The target is the damage-inducible protein DinB from Balneolaceae.

Target sequence: MDDRQKIQHLFQFDLWCNRKLAEKLIAEEDFEQRSACVAFLSHIINAQKIWYNRVIDLEIEATDIWQEYQPDEISSKARKIQVKWLNLIGDHEVNLETVIYYTNSKGVEYQNPLWQICHHLIIHGQHHRAQISLLLRKSGIEPPASDYIFYTRDRA

Starting minibinder sequence: MSSRRGSPYLARFFLRHVAGRSRVARQVWRESLRAFVAAGGDVEEMTEAEFQRFAAETMRRVEAAERQ

Here is the predicted structure of the unmutated complex.
């Protein structure tokens, strides 16, 4: 697999994880920290939308990074933004080393090559899924497996 | 080009023709997107025809802005 295909594989892993957690949150309707789990999972999706807009330099309509989705919407929303990322990365005329310029809410400018933004989204997603898994365990609920090595064995 | 999804055309065009070009080109791109939305355009559902018009107008603006 080339670098492009490896990044696409990571986004597919990310979607696989997010959908399993969405299914878990649908099935587990009543536990103390459920709303926090839903918020973290929604945040993963919103971050992907915000960064996609940054890459195409579209900041006219800000996505609320903390907008919450219902658990039964999450799989569809996660797939919709993933298709955009996979199409972008899968375009051989797109250079993964292209430097993206963006600003934060305070007007401070930053820059990163596109591939670093992709890696950030994968790492960011795994970070928040670890928080979700901890909250599930504290509530006596077994979280779905989300280790990348398990995904490599259970490829569909 | 298909009329199914405008989003891949837009991102592809930006990365191929604008992102590495100049600060002025990126500013014109941002203004062109704002104008498209202000005129009632939907970035998520942009048609191929809308994309072609947007791209042509954007590049005219980029070239004009680069001449000052």
């Amino acid at each position: 697999m080339d670098d492009r295909q490896k990044i696409q594989h990571l986004f597919q892993f990310d979607l696989w994880c997010n959908r399993k957690l969405a299914e878990k949150l649908i099935a587990e309707e009543d536990f103390e920290q459920r709303s926090a789990c839903v918020a973290f999972l929604s945040h993963i999706i919103n971050a992907q939308k915000i960064w996609y807009n940054r890459v195409i330099d579209l900041e006219i309509e800000a996505t609320d990074i903390w907008q919450e989705y219902q658990p039964d919407e999450i799989s569809s929303k996660a797939r919709k933004i993933q298709v955009k990322w996979l199409n972008l990365i899968g375009d051989h005329e797109v250079n993964l080393e292209t430097v993206i310029y963006y600003t934060n809410s305070k007007g401070v400018e930053y820059q990163n090559p596109l591939w670093q933004i992709c890696h950030h989204l994968i790492i960011h997603g795994q970070h928040h899924r670890a928080q979700i898994s901890l909250l599930l365990r504290k509530s006596g609920i077994e979280p779905p497996a989300s280790d990348y090595i398990f995904y490599t064995r259970d490829r569909a | 080009m298909s009329s199914r999804r405008g989003s891949p055309y837009l991102a592809r065009f930006f990365l191929r023709h604008v992102a590495g070009r100049s600060r002025v080109a990126r500013q014109v791109w941002r203004e062109s997107l704002r104008a498209f939305v202000a005129a009632g355009g939907d970035v998520e559902e942009m048609t191929e025809a809308e994309f072609q018009r947007f791209a042509a107008e954007t590049m005219r603006r980029v070239e004009a802005a680069e001449r000052q």

All structures and binding effects described here are computed, and none has been measured.

What happens with A19W, where the binder's loop alanine only grazes target T98, V99 and Y101? The mutation is predicted to weaken binding, so the starting design remains the reference, the best design so far. The mutant cannot be placed reliably on the target, perhaps because tryptophan is too bulky for this spot.

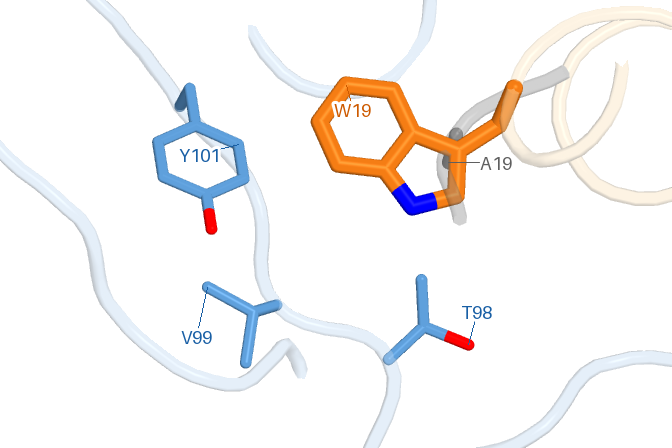
A19W beside target T98, V99 and Y101, with the old side chain gray, the new one orange and target residues blue. Dashes in these pictures mark polar contacts in a single prediction; the text goes by what most predictions agree on, which may be fewer bonds.

Binder R30, in helix 2, rests against target D57 and forms a salt bridge with it. What does R30A do? Predicted affinity is about the same, and the reference keeps arginine. Alanine hardly reaches D57, which suggests that the bridge brings little net gain here.

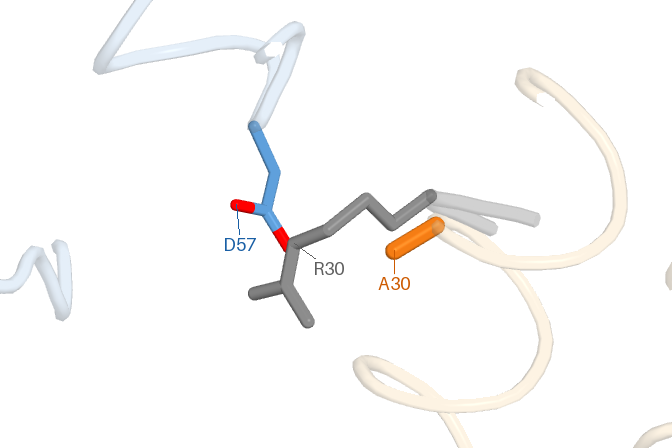
R30A beside target D57.

How does R12Y fare, given that this helix 1 arginine lies against target D91 and pairs with its charge? Predicted affinity is lower, and R12 stays. No dependable bound structure emerges, but tyrosine is neutral, so the lost charge pairing is a plausible cause.

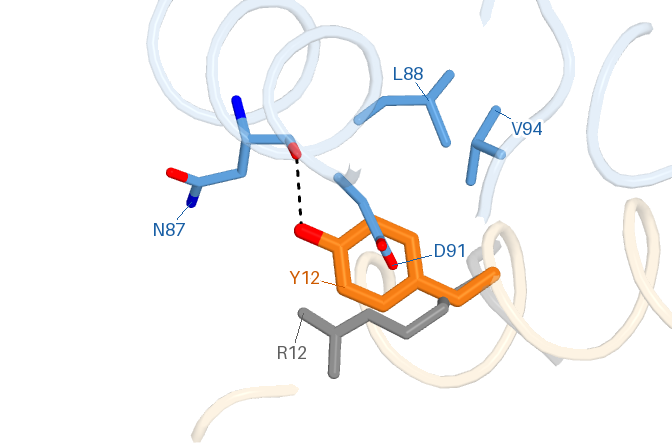
R12Y with target N87, L88, D91 and V94.

Binder F14, also in helix 1, sits against target V55, I56 and D57. What comes of adding a hydroxyl with F14Y? It is predicted to strengthen binding, and this mutant becomes the reference. The ring keeps its neighbors and gains a hydrogen bond to D57, which probably outweighs the loss of a salt bridge between binder R16 and target D91.

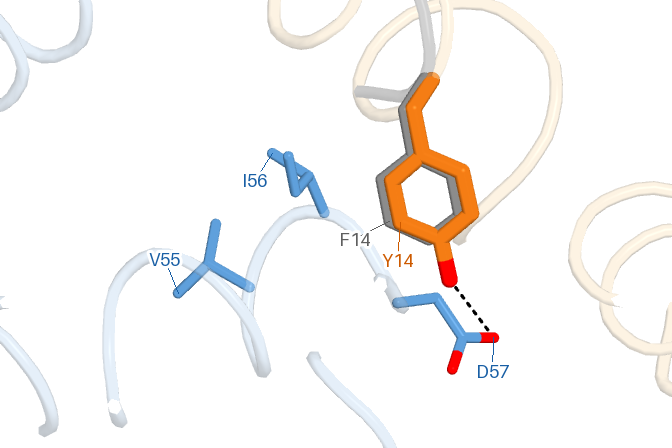
F14Y with target V55, I56 and D57.

What about P8R, at a helix 1 proline with no lasting target contact? Predicted binding is essentially unchanged, so proline remains. The arginine only brushes target Y52 and N87, apparently too lightly to matter.

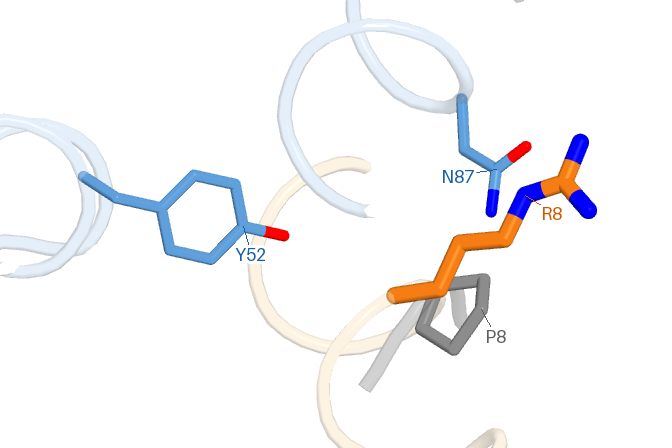
P8R with target Y52 and N87.

Binder Y14 contacts target V55, I56 and D57, hydrogen bonding to the last, while L33 in helix 2 leans on target L58. What follows from Y14W/L33D? The pair is predicted to destabilize the complex greatly and is dropped. The bound arrangement is uncertain. Tryptophan lacks the hydroxyl and aspartate brings a charge to a hydrophobic contact, but their effects cannot be separated.

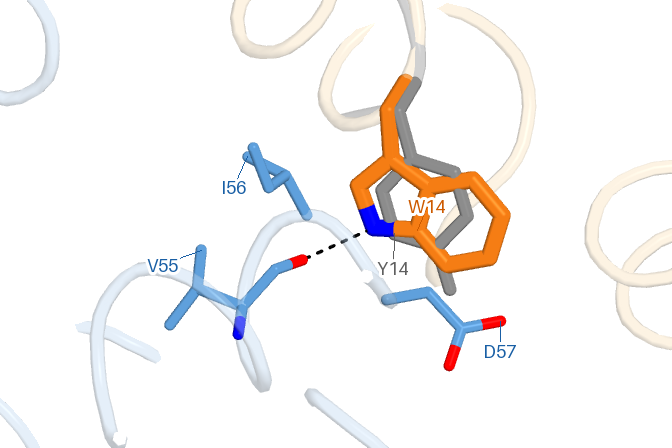
Y14W with target V55, I56 and D57.

Binder G20, in the loop between helices 1 and 2, has no persistent partner on the target. How does G20Q compare? Predicted affinity is higher, and Q20 joins the reference. Glutamine lies against target T98 and V99, and binder R12 gains a salt bridge with target E93. The side chain likely helps by covering surface that glycine cannot reach.

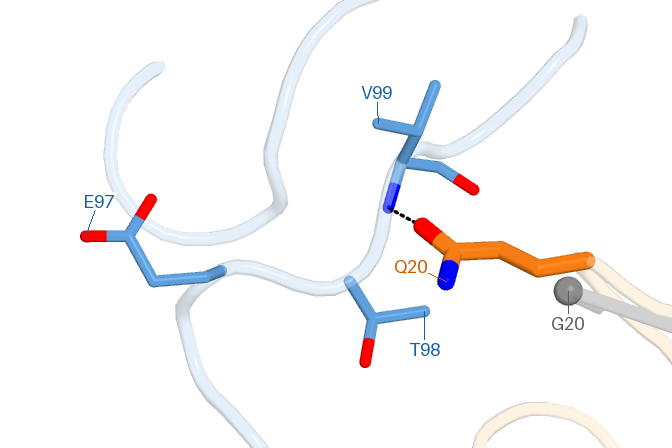
G20Q with target E97, T98 and V99.

In helix 2, binder R26 rests on target Y101. What should we expect of R26F? It is predicted to impair binding severely, so R26 is kept. With no trustworthy placement of the mutant, the reason is a guess: a flexible, positive side chain may suit the tyrosine ring and its acidic surroundings better than a rigid, neutral one.

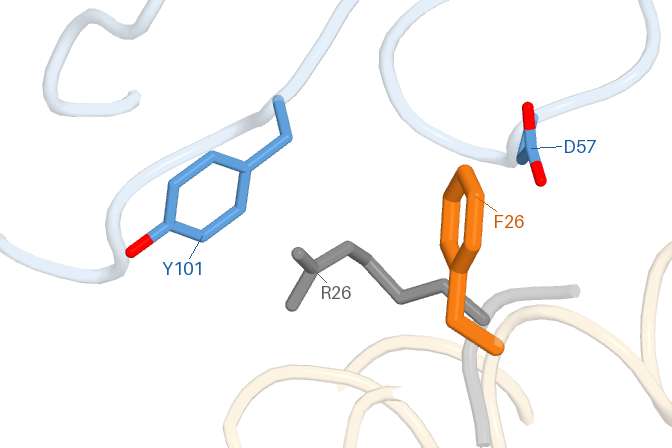
R26F with target D57 and Y101.

What does S7T do in helix 1, where the serine skims target Y52 and K84? Predicted affinity holds level, and serine stays. Threonine skims the same residues, so its extra methyl group seems to add little.

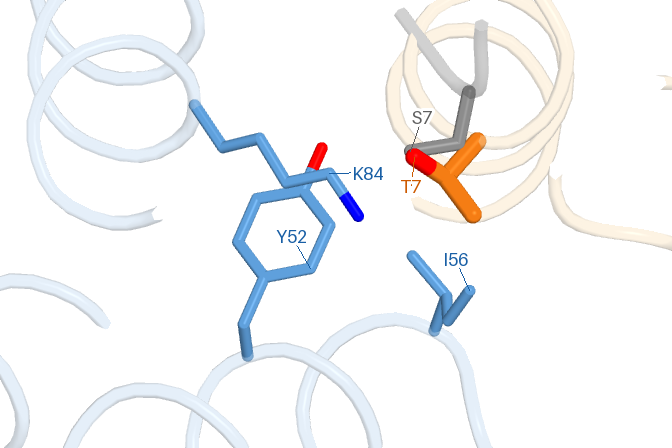
S7T with target Y52, I56 and K84.

Binder R30 still lies against target D57 in a salt bridge. How does R30H turn out? The mutation is predicted to weaken binding and is not kept. Histidine settles against target E59 instead, and binder Y14 loses its hydrogen bond to D57. Since alanine is tolerated in the starting design, this disturbance may matter more than the missing bridge.

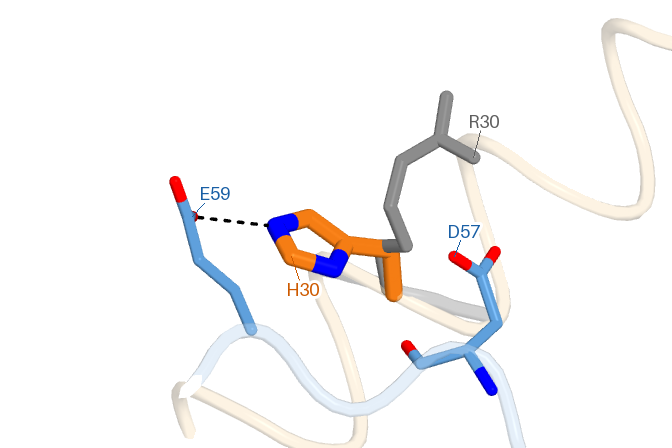
R30H with target D57 and E59.

What if Y14E replaces the binder ring that covers target V55, I56 and D57 and hydrogen bonds to D57? Predicted affinity is far lower, and tyrosine remains. The mutant has no well-defined bound position. Glutamate probably both gives up the ring's packing and repels D57.

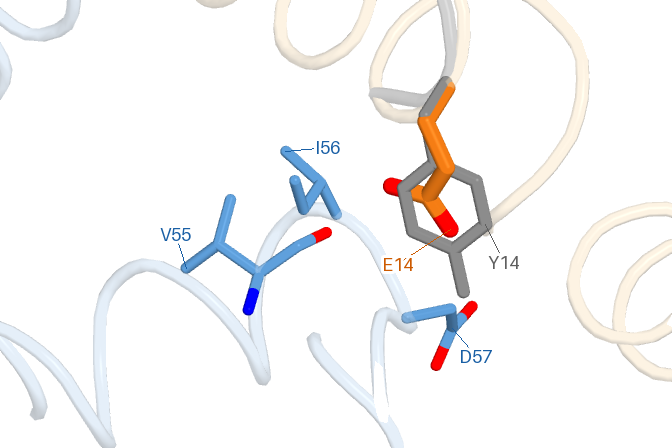
Y14E with target V55, I56 and D57.

Binder L33 meets target L58. What happens when L33I moves the branch point of its side chain? The change is predicted to stabilize the complex and enters the reference. Isoleucine still meets L58, while binder W29 gains a hydrogen bond to the backbone of target D57. The new shape may let helix 2 seat more favorably.

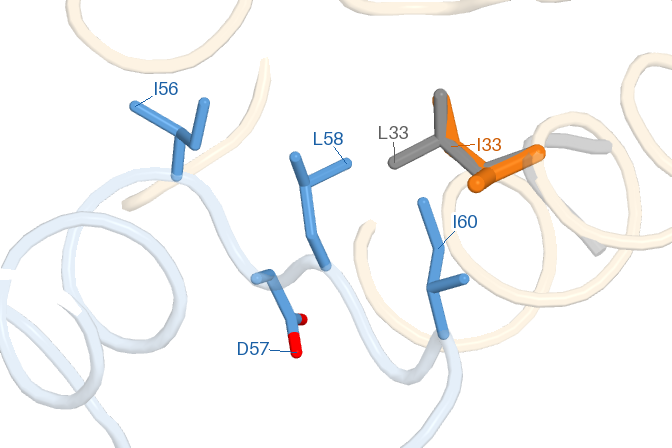
L33I with target I56, D57, L58 and I60.

Binder R30 now forms salt bridges with target D57 and E59, and I33 rests on target L58. Where does R30Y/I33Q lead? It is predicted to weaken binding sharply, and the reference stands. Tyrosine touches E59 but forms neither bridge, while glutamine keeps the L58 contact and hydrogen bonds to the D57 backbone. Binder Y14 also loses its bond to D57, and binder R34 its bridge to E59. A disrupted polar network could explain the result, though neither mutation can be blamed alone.

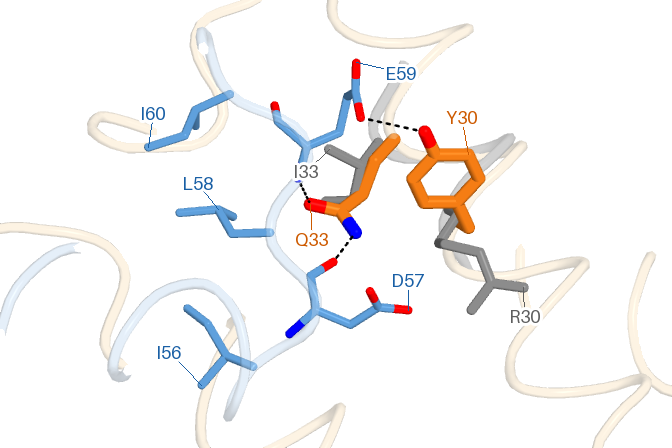
R30Y/I33Q with target I56, D57, L58, E59 and I60.

How does S7T behave in the present reference, where binder S7 makes no consistent target contact? Predicted binding hardly moves, and serine is retained. Threonine makes only glancing contact with target Y52 and K84, presumably too little to count.

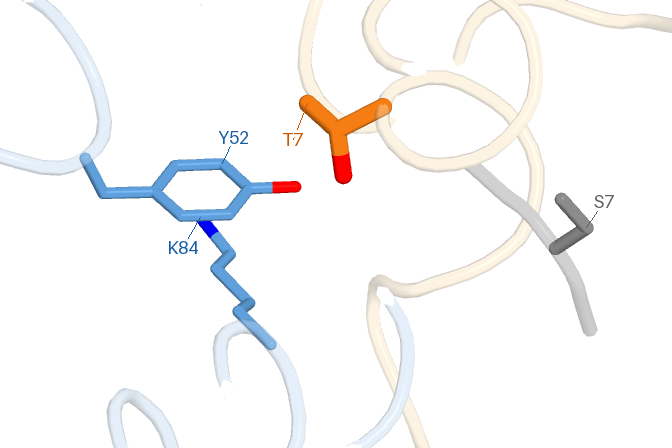
S7T with target Y52 and K84, the old binder overlaid on the new pose.

Neither S7 nor P8 of the binder holds a steady target contact. What does S7T/P8R give? The pair is predicted to improve binding and becomes the reference. T7 hydrogen bonds to target Y52 and lies against target I56, while R8 rests on target N87. S7T alone is neutral on the same background, as is P8R on an earlier one, so the two may help each other into position.

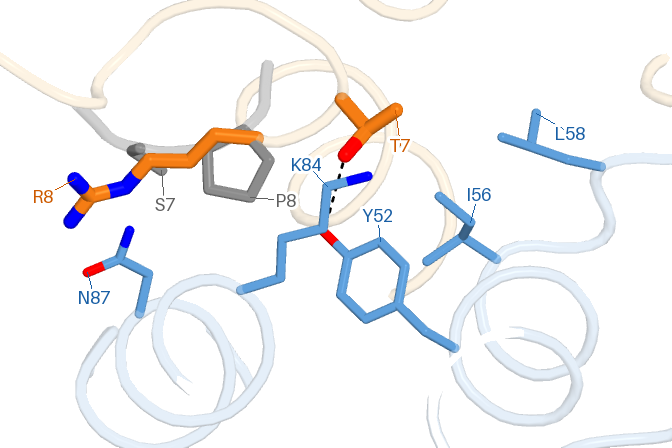
S7T/P8R with target Y52, I56, L58, K84 and N87, the old binder overlaid on the new pose.

Binder Q20 lies along target T98 and V99 and now hydrogen bonds to the V99 backbone. What is the effect of Q20G? It is predicted to destabilize the complex, so glutamine stays. Glycine keeps none of these contacts, supporting the idea that the side chain anchors the loop.

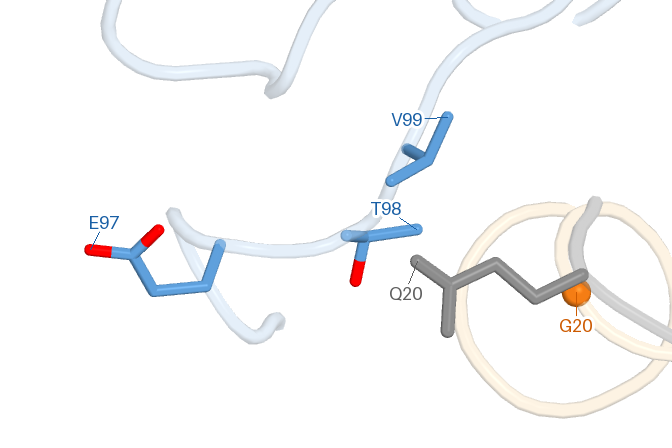
Q20G with target E97, T98 and V99.

The best design overall carries S7T/P8R/F14Y/G20Q/L33I. Its predicted affinity is far higher than that of the start, and its interface is modelled with confidence.

Final sequence: MSSRRGTRYLARFYLRHVAQRSRVARQVWRESIRAFVAAGGDVEEMTEAEFQRFAAETMRRVEAAERQ

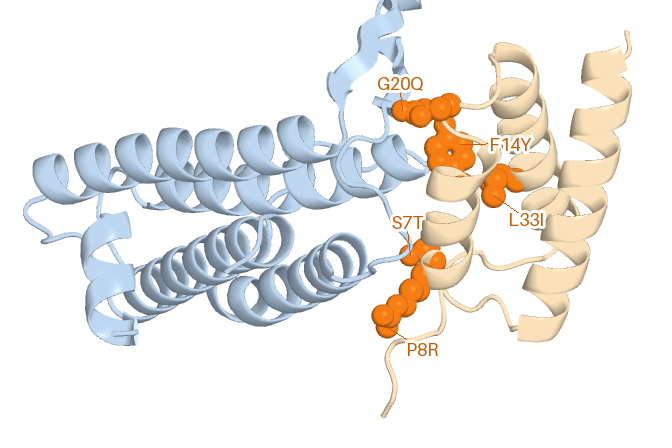
The whole final complex, with the target pale blue, the binder pale orange and side chains that differ from the start as orange spheres.

What, then, does this target want from a binder? In helix 1, the predictions favor tyrosine at 14, covering target V55 and I56 and bonding to D57, and arginine at 12, facing target D91 and E93. They also favor threonine at 7 together with arginine at 8. In the loop, they favor glutamine at 20, reaching target T98 and V99. In helix 2, they favor arginine at 26 against target Y101 and hydrophobic isoleucine at 33 against target L58. Arginine suits position 30, although alanine does about as well in the starting design. Binder L15 and V43 add hydrophobic contacts, R16 and W29 bond to the target backbone, and R23, R34 and E44 form salt bridges, but no mutant tests these.

The predictions argue against tryptophan at 19, glycine at 20, glutamate at 14, and the aromatic rings tried in place of arginine at 12, 26 and 30. Aspartate and glutamine at 33 are suspect too, though each appears only alongside another mutation. Overall, they favor a binder that covers the target's hydrophobic side chains while offering positive charges and hydrogen bond donors to the acidic loops around them.